# Side-chain edits at a nanobody interface with a bacterial plasmid stabilization protein

Target sequence: MKARFIAPASLEPDEAVTYYEHQLPGLGYRFFRETSISIERILFMPDAWPKVGERTRRCMLKGFPYALFYVQEQQEILVTAVAHLHRDPEHYRNRIE

Starting nanobody (VHH) sequence: EVQVVESGGGLVQPGGSLRLSCAASGFTFFDYKWALGWYRQAPGNQHERVATINFIGYALYPDSVKGRFTISRDNAKNTGYLQMNSLKSEDTAVYYCAAEMLNDESLAYWGQGTQVTVSS

Modelled complex:
Amino acid sequence: MKARFIAPASLEPDEAVTYYEHQLPGLGYRFFRETSISIERILFMPDAWPKVGERTRRCMLKGFPYALFYVQEQQEILVTAVAHLHRDPEHYRNRIE
Amino acid sequence: EVQVVESGGGLVQPGGSLRLSCAASGFTFFDYKWALGWYRQAPGNQHERVATINFIGYALYPDSVKGRFTISRDNAKNTGYLQMNSLKSEDTAVYYCAAEMLNDESLAYWGQGTQVTVSS
């Protein structure tokens, strides 16, 4: 099984990494690592995380106030958002199916 | 025995391009436990991460090289690459590739380094 970001979501990890790296050198890389680990866990057990819509699921990133929003297609996980849980939910709400 | 070996360094003019290679053994770039990273160190400076790529192909770059450097991999050859375009004198450094375990930041395997010199 493979994973990819849809276009709206593809820049959101970069934005978060930049923010955290400015807060503390190395923290942006830890966000990158936690994002990568979380995607691995989703690929291993796609049904393990709660639904937040008809088919969208939410996986909380450990140690960061962020979540991965994703849907499962046939043989693929589509990450639909990488979003801060407490800032501007309007930004990603229309991506929750 | 995880090993990575760099090649492709050399002398290049400002504005030029160079492609570095990182041959890996003992792990694969498909393995979700590992990320491939490129680092550089100029004399008197600390190591700087200039690119990293994970098992799904998500790549990360610092602002200093974003838009000029591209990390990639060839899974059939188990080899990573760093394409460096629009090179500047400030890019002069020894470049290292590293295999980094995602869930244990203390575990990384470094190559020997390859010199890149950007000079007229």
């Amino acid at each position: 099984m493979k994973a990819r970001f849809i276009a709206p979501a593809s820049l959101e990890p970069d934005e978060a990494v930049t923010y955290y790296e400015h807060q503390l050198p190395g923290l942006g890389y830890r966000f990158f690592r936690e994002t990568s680990i979380s995607i691995e866990r989703i690929l291993f057990m796609p049904d393990a995380w709660p639904k937040v819509g008809e088919r969208t699921r939410r996986c909380m990133l450990k140690g960061f106030p962020y979540a991965l929003f994703y849907v499962q297609e046939q043989q693929e996980i589509l990450v639909t958002a990488v979003a801060h849980l407490h800032r501007d939910p309007e930004h990603y709400r229309n991506r929750i199916e | 025995e995880v090993q990575v070996v760099e090649s492709g360094g050399g002398l290049v003019q400002p504005g030029g391009s160079l492609r570095l290679s990182c041959a890996a053994s003992g792990f694969t770039f498909f393995d979700y436990k590992w990320a491939l990273g490129w680092y550089r160190q100029a004399p008197g400076n600390q190591h700087e991460r200039v690119a990293t790529i994970n098992f799904i192909g998500y790549a990360l770059y610092p602002d200093s090289v974003k838009g000029r450097f591209t990390i990639s991999r060839d899974n059939a050859k188990n080899t990573g690459y760093l394409q460096m375009n629009s090179l500047k004198s400030e890019d002069t450094a020894v470049y290292y590739c590293a295999a980094e375990m995602l869930n244990d930041e203390s575990l990384a395997y470094w190559g020997q380094g390859t010199q890149v010199t950007v000079s007229s």

The target is a bacterial plasmid stabilization protein, and the site is mostly helical. It combines aromatic and aliphatic target residues, including Phe5, Val17, Tyr29, Phe32 and Ile39, with polar ones such as Asp14, Arg33, Ser36 and Glu40. The starting nanobody meets this surface mainly through its CDR2 and CDR3 loops.

All structures and binding effects described here are computed, and none has been checked by experiment. Numbering is sequential along each chain and follows no antibody scheme. Every edit is in the binder, and each mutant is compared with the parent sequence, meaning the best design up to that point.

## CDR contacts along the helical face

Asn103Leu replaces a CDR3 asparagine that only grazes target Arg33 and Ile37. The mutant ranks lower and is set aside. Its placement on the target is uncertain, so no contact explains why the more hydrophobic side chain is disfavored.

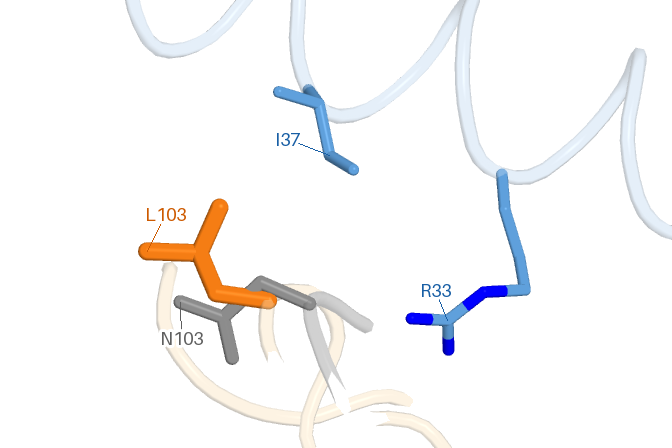
Asn103Leu with target Arg33 and Ile37; close-ups show the old side chain in gray, the new one in orange and target residues in blue. Only one of the repeated predictions is pictured each time, with dashes for its possible hydrogen bonds; a bond that most other predictions lack is treated as absent in the text.

Thr52Tyr puts an aromatic ring in place of a CDR2 threonine that rests against target Tyr29 and Phe32. The modelled interaction gets weaker. No reliable binding geometry emerges, but tyrosine may be too large for the space beside the target's rings.

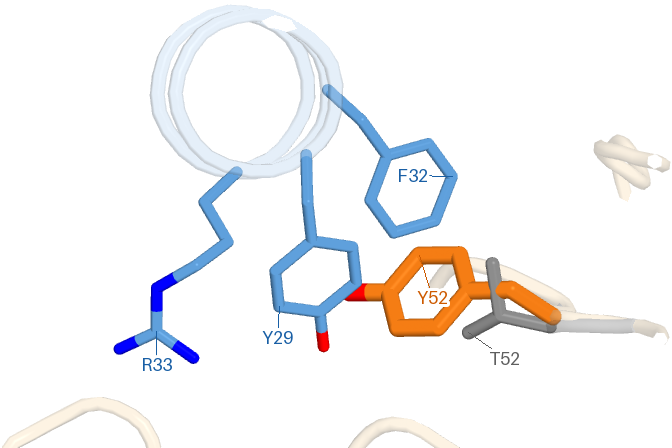
Thr52Tyr laid onto the parent's pose, with target Tyr29, Phe32 and Arg33.

Phe55Tyr adds a hydroxyl to a CDR2 ring lying against target Glu40 and Leu43. This edit is expected to hurt. The new contacts cannot be assigned, although one possible cost is the partial burial of a hydroxyl without a hydrogen-bond partner.

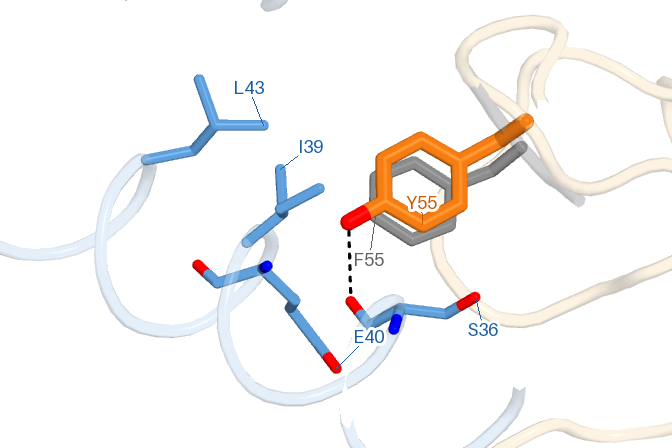
Phe55Tyr with target Ser36, Ile39, Glu40 and Leu43.

Tyr32Asn/Tyr58His changes both CDR1 and CDR2. Binder Tyr32 touches target Glu40, while binder Tyr58 contacts target Phe5, Pro13 and Phe32 and hydrogen-bonds to the side chain and backbone of Asp14. Predicted affinity is about unchanged, and the parent sequence stays. The new asparagine still reaches target Glu40, but the histidine keeps only the Phe5 contact, suggesting that neither tyrosine is essential in this arrangement.

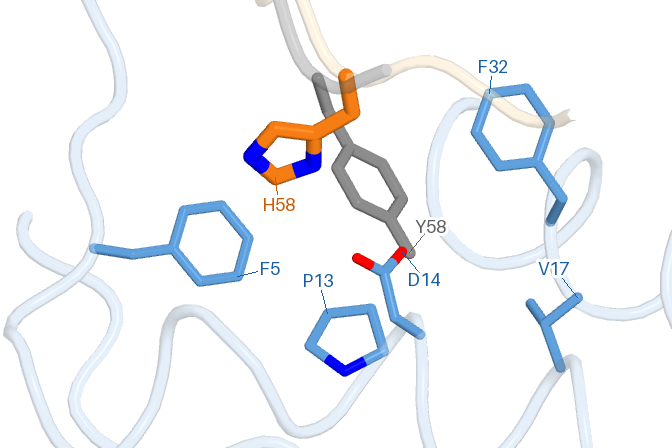
The Tyr58His edit with target Phe5, Pro13, Asp14, Val17 and Phe32.

Leu102Asp introduces a charge at a CDR3 leucine that lies against target Ser36 and hydrogen-bonds through its backbone to Arg33. The mutant comes out behind in the prediction, with no dependable pose. Even with an arginine nearby, stripping water from a carboxylate may cost more than it returns.

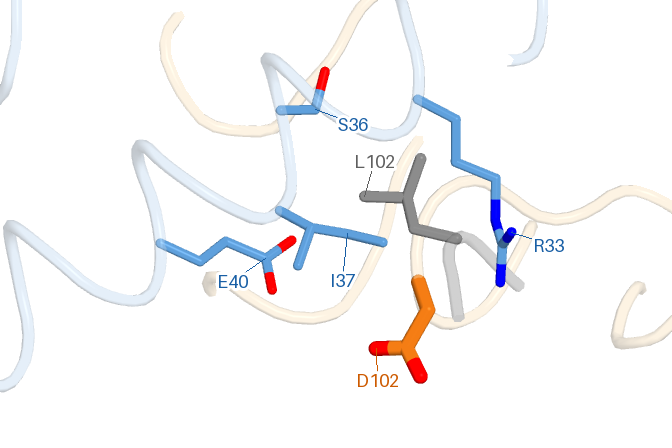
Leu102Asp with target Arg33, Ser36, Ile37 and Glu40.

Leu102Ile/Glu105Asp alters the branching of that leucine and shortens binder Glu105, which forms a salt bridge with target Arg30 and leans on Arg33. Predicted affinity decreases. The complex is poorly defined and neither edit is isolated, but side-chain shape or reach may matter here even when chemical character is preserved.

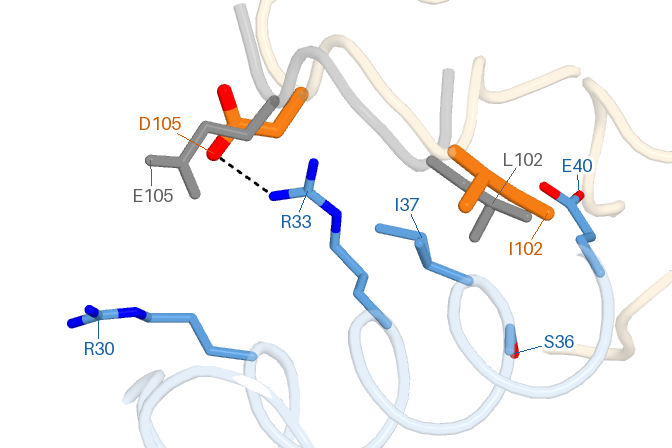
Leu102Ile/Glu105Asp with target Arg30, Arg33, Ser36, Ile37 and Glu40.

Thr52Ile returns to the binder threonine beside target Tyr29 and Phe32. The modelled interaction gets stronger, and this mutant becomes the parent sequence. Isoleucine touches the same target rings. It keeps threonine's branched shape while replacing the hydroxyl with hydrocarbon, which probably suits the aromatic surface without the bulk of tyrosine.

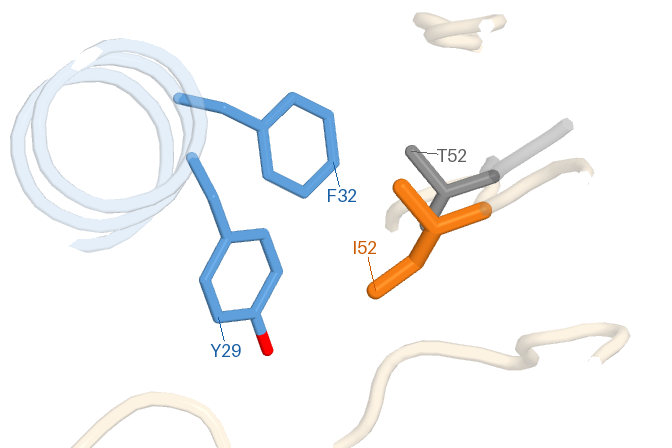
Thr52Ile with target Tyr29 and Phe32.

## CDR2 and the surface around target Phe32

Asn54Gly/Tyr58Val trims two CDR2 side chains. Binder Asn54 contacts target Phe32 and Ser36 and hydrogen-bonds to the serine, while binder Tyr58 now meets target Pro13 and Phe32 and hydrogen-bonds to Asp14. The mutant ranks far lower and cannot be placed reliably. Lost packing, lost hydrogen bonds and a more flexible loop are all plausible causes, and the edits cannot be judged separately.

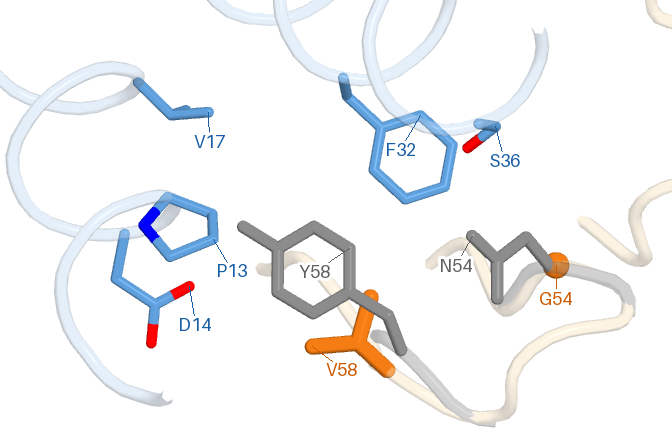
Asn54Gly/Tyr58Val laid onto the parent's pose, with target Pro13, Asp14, Val17, Phe32 and Ser36.

Asn54Phe exchanges the same asparagine, next to target Phe32 and Ser36, for a large nonpolar ring. Predicted affinity decreases sharply. The resulting geometry is uncertain, but phenylalanine cannot supply the side-chain hydrogen bond to target Ser36 and may crowd the loop in its existing position.

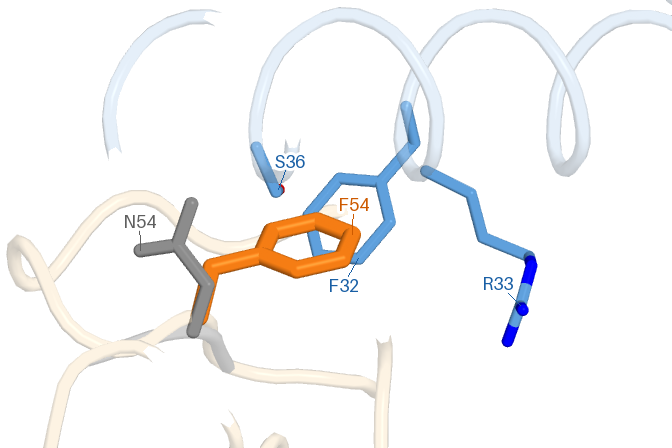
Asn54Phe laid onto the parent's pose, with target Phe32, Arg33 and Ser36.

Asn54Phe/Ile56Asn pairs that edit with a polar replacement for binder Ile56, which sits against target Ala3, Phe5 and Ile39. The pair comes out far ahead in the prediction, and both edits join Thr52Ile in the parent sequence.

The nanobody shifts on the target. Binder Phe54 lies against target Tyr29 and Phe32, while binder Asn56 touches Phe32 and hydrogen-bonds to target Asp14 and the Ser10 backbone. Binder Tyr32 gains contact with target Ser36 and Ile39 and a hydrogen bond to Glu40. In exchange, binder Ile52 leaves target Phe32, and binder Phe55 leaves target Ile39 and Glu40. Because Asn54Phe alone is strongly disfavored, the new asparagine probably supports a pose in which the ring fits. Ile56Asn is not tested alone, so the gain belongs to the pair.

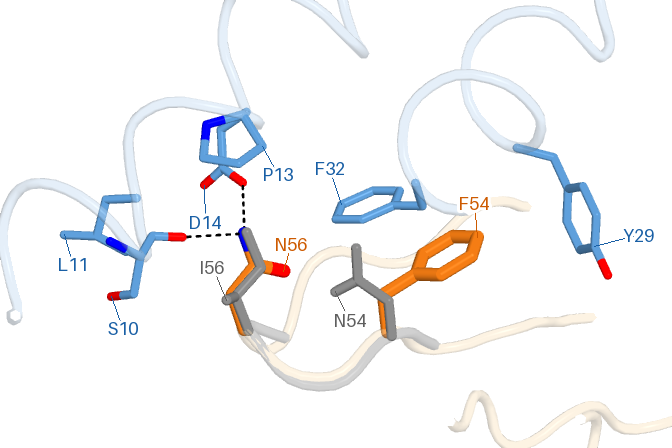
Asn54Phe/Ile56Asn, with the old binder laid onto the new pose beside target Ser10, Leu11, Pro13, Asp14, Tyr29 and Phe32.

## The CDR3 edge and the target Asp14 region

Asn103Leu is tried again in the shifted pose, where the binder asparagine lightly brushes target Ser36, Ile37 and Glu40. The mutant ranks lower. Leucine settles against those residues and the backbone of binder Leu102 gains a hydrogen bond to target Arg33, but binder Tyr32 loses its packing against target Glu40. That loss may offset the added contacts, although leucine is disfavored in both backgrounds.

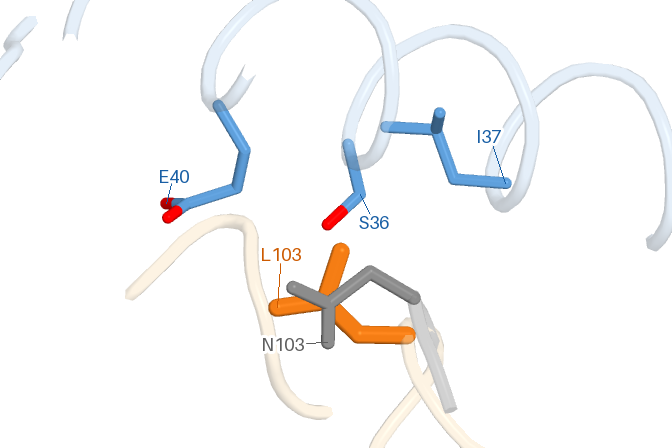
Asn103Leu with target Ser36, Ile37 and Glu40.

Asn56Pro/Tyr58Phe removes polar groups from CDR2. Binder Asn56 hydrogen-bonds to target Ser10 and Asp14 and touches Phe32, while binder Tyr58 now covers target Asp14, Val17 and Phe32 and hydrogen-bonds to Thr18. The modelled interaction gets much weaker, and no trustworthy pose results. Neither new side chain can form those hydrogen bonds, and proline may also distort the loop.

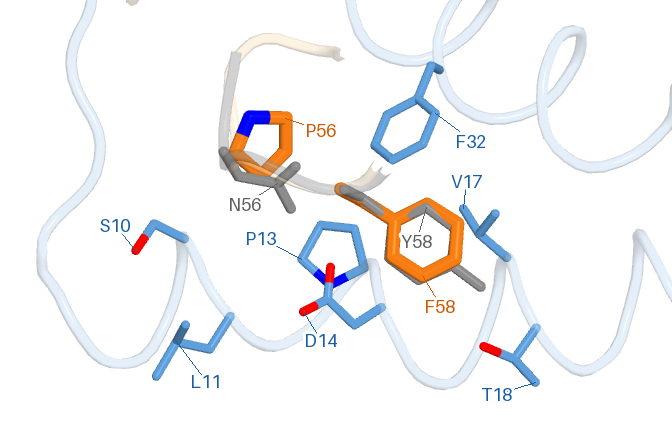
Asn56Pro/Tyr58Phe with target Ser10, Leu11, Pro13, Asp14, Val17, Thr18 and Phe32.

Tyr58Phe alone deletes the hydroxyl that bonds to target Thr18. It ranks about level with the parent sequence and is not carried forward. The ring retains its contacts with target Asp14, Val17 and Phe32. Binder Leu60 gains contact with target Val17 and Gly28, and binder Leu102 gains a backbone hydrogen bond to target Arg33. The hydroxyl thus appears dispensable, which points to Asn56Pro as the main liability in the preceding pair.

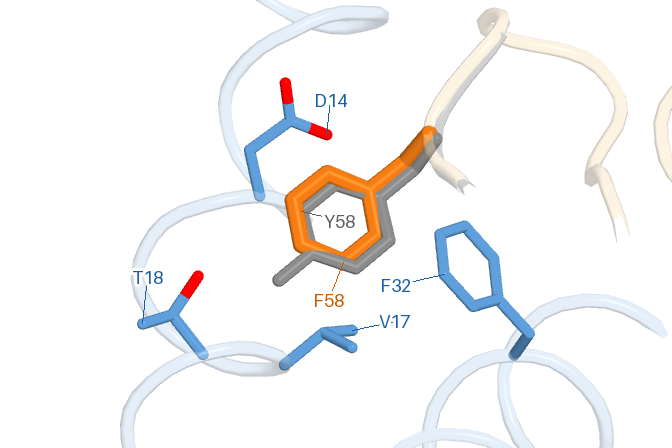
Tyr58Phe with target Asp14, Val17, Thr18 and Phe32.

## The aromatic patch and the CDR1 flank

Phe54Tyr adds a hydroxyl to the binder ring that meets target Tyr29 and Phe32. The edit is expected to hurt substantially. Tyrosine keeps these partners, but Arg49 in the binder framework loses contact with target Tyr29. A polar group may be hard to accommodate among the rings, though the small change in contacts does not fully explain so large an effect.

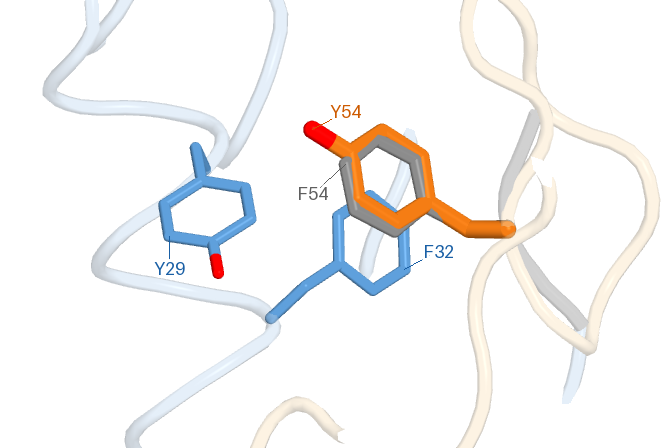
Phe54Tyr with target Tyr29 and Phe32.

Lys33Ile replaces a CDR1 lysine that has only marginal contact with target Ser36 and Glu40. The mutant falls far behind in the prediction, and its binding geometry is unresolved. The lysine's sparse contacts do not account for this. Its charge may complement target Glu40, or a branched residue may disturb the loop.

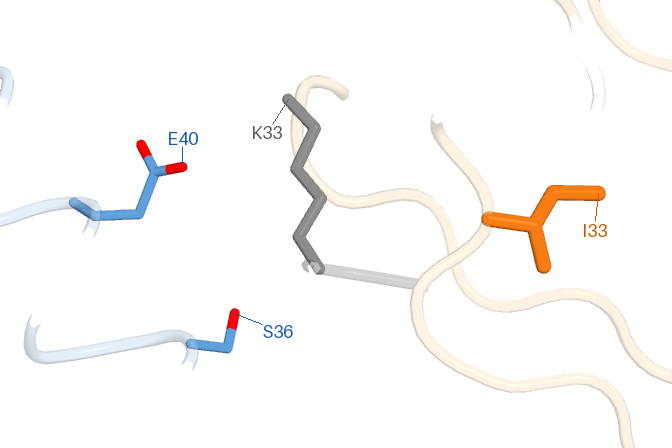
Lys33Ile laid onto the parent's pose, with target Ser36 and Glu40.

Phe54Ile substitutes a branched aliphatic side chain for the binder ring facing target Tyr29 and Phe32. Predicted affinity decreases greatly, with no well-defined complex to inspect. Hydrophobicity alone seems insufficient here, and the flat shape and reach of phenylalanine probably matter.

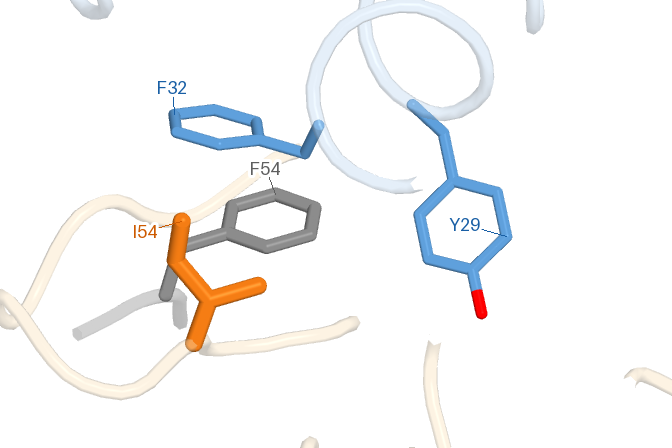
Phe54Ile with target Tyr29 and Phe32.

Phe30Ser places a small polar residue at a CDR1 position with no consistent target contact. The edit is expected to help and enters the parent sequence. Serine makes no lasting contact either, so the interface offers no direct explanation. An effect on loop conformation is possible.

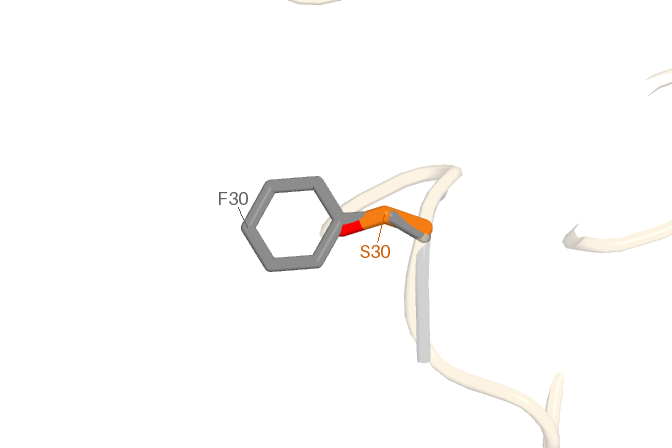
Phe30Ser, with no target residue close enough to be drawn.

Phe54Met/Tyr58Trp changes the binder ring beside target Tyr29 and Phe32, together with the binder tyrosine that contacts target Asp14, Val17, Thr18 and Phe32. The mutant ranks far lower. Both replacements keep their partners, and tryptophan also reaches target Glu21. In CDR3, binder Glu105 gains packing and a salt bridge with target Arg33. However, binder Glu100 loses its hydrogen bond to target Tyr29, and binder Leu102 loses its contact with target Arg33 and its backbone bond to Ser36. Removing the ring at position 54 is a plausible cause, given the isoleucine result, but the bulk of tryptophan may contribute.

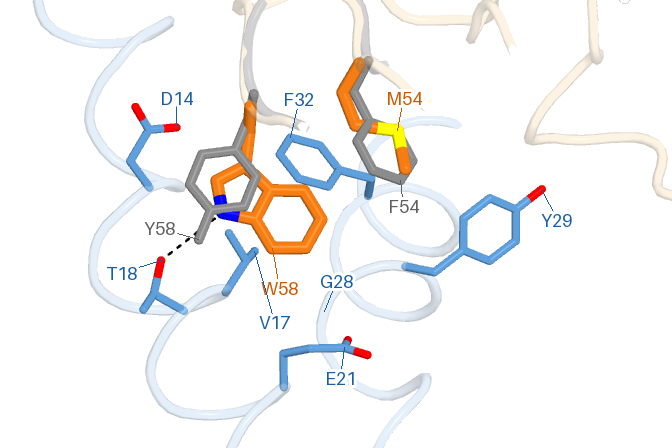
Phe54Met/Tyr58Trp with target Asp14, Val17, Thr18, Glu21, Gly28, Tyr29 and Phe32.

Tyr32Met/Tyr58Ile replaces that CDR2 tyrosine along with binder Tyr32, which rests on target Phe5, Ser36, Ile39 and Glu40 and hydrogen-bonds to the glutamate. The modelled interaction gets much weaker. Methionine touches target Ala3, Phe5 and Ile39 and bonds through its backbone to Ser36, but misses Glu40. Isoleucine keeps target Asp14 and Phe32 while losing Val17 and Thr18. The backbone hydrogen bond of binder Leu102 also moves from target Ser36 to Arg33. The loss of either tyrosine could be responsible.

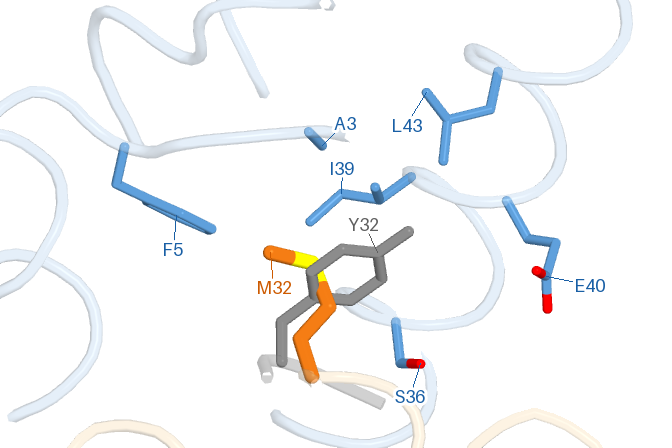
The Tyr32Met edit with target Ala3, Phe5, Ser36, Ile39, Glu40 and Leu43.

## The interface as a whole

The best design carries Phe30Ser/Thr52Ile/Asn54Phe/Ile56Asn and ranks far above the starting nanobody, with a confidently predicted interface.

Final sequence: EVQVVESGGGLVQPGGSLRLSCAASGFTFSDYKWALGWYRQAPGNQHERVAIIFFNGYALYPDSVKGRFTISRDNAKNTGYLQMNSLKSEDTAVYYCAAEMLNDESLAYWGQGTQVTVSS

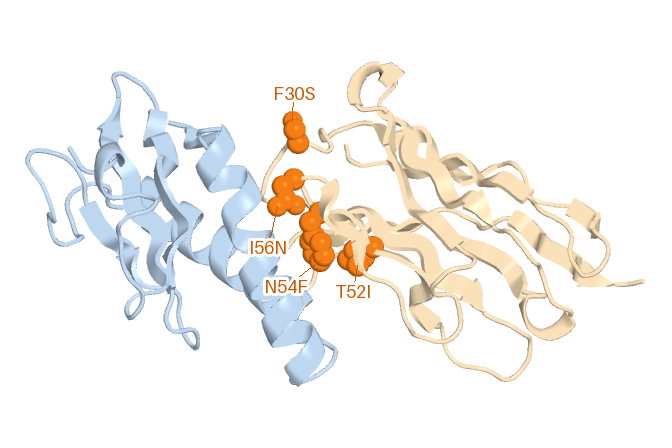
The whole final complex, with the target in pale blue, the binder in pale orange and side chains that differ from the start as orange spheres.

The predictions favor a binder that covers target Tyr29 and Phe32 with nonpolar side chains of the appropriate shape. In CDR2, this means isoleucine at position 52 and phenylalanine at 54, provided the latter comes with asparagine at 56 to hydrogen-bond to target Asp14 and the Ser10 backbone. Binder Phe55 extends the aromatic cluster toward target Phe5. At binder position 58, either tyrosine or phenylalanine supplies a suitable ring over target Val17 and Phe32.

Around this center, the favored design keeps binder Tyr32 and Lys33 beside target Glu40, and binder Arg49 and Glu100 beside target Tyr29. Binder Leu102 lies across target Tyr29, Phe32 and Arg33, with its backbone bonded to Ser36. Away from the contacts, serine is preferred to phenylalanine at binder position 30.

With this pose, the predictions argue against tyrosine or isoleucine at binder position 54, proline at 56, isoleucine at 33 and leucine at 103, as well as the Phe54Met/Tyr58Trp and Tyr32Met/Tyr58Ile pairs. Tyrosine at 52 or 55 and aspartate at 102 are disfavored in the starting design and are not retested after the shift. Overall, the predictions favor a closely fitted aromatic center bordered by hydrogen-bonding side chains, and extra bulk or extra contacts alone do not ensure a higher rank.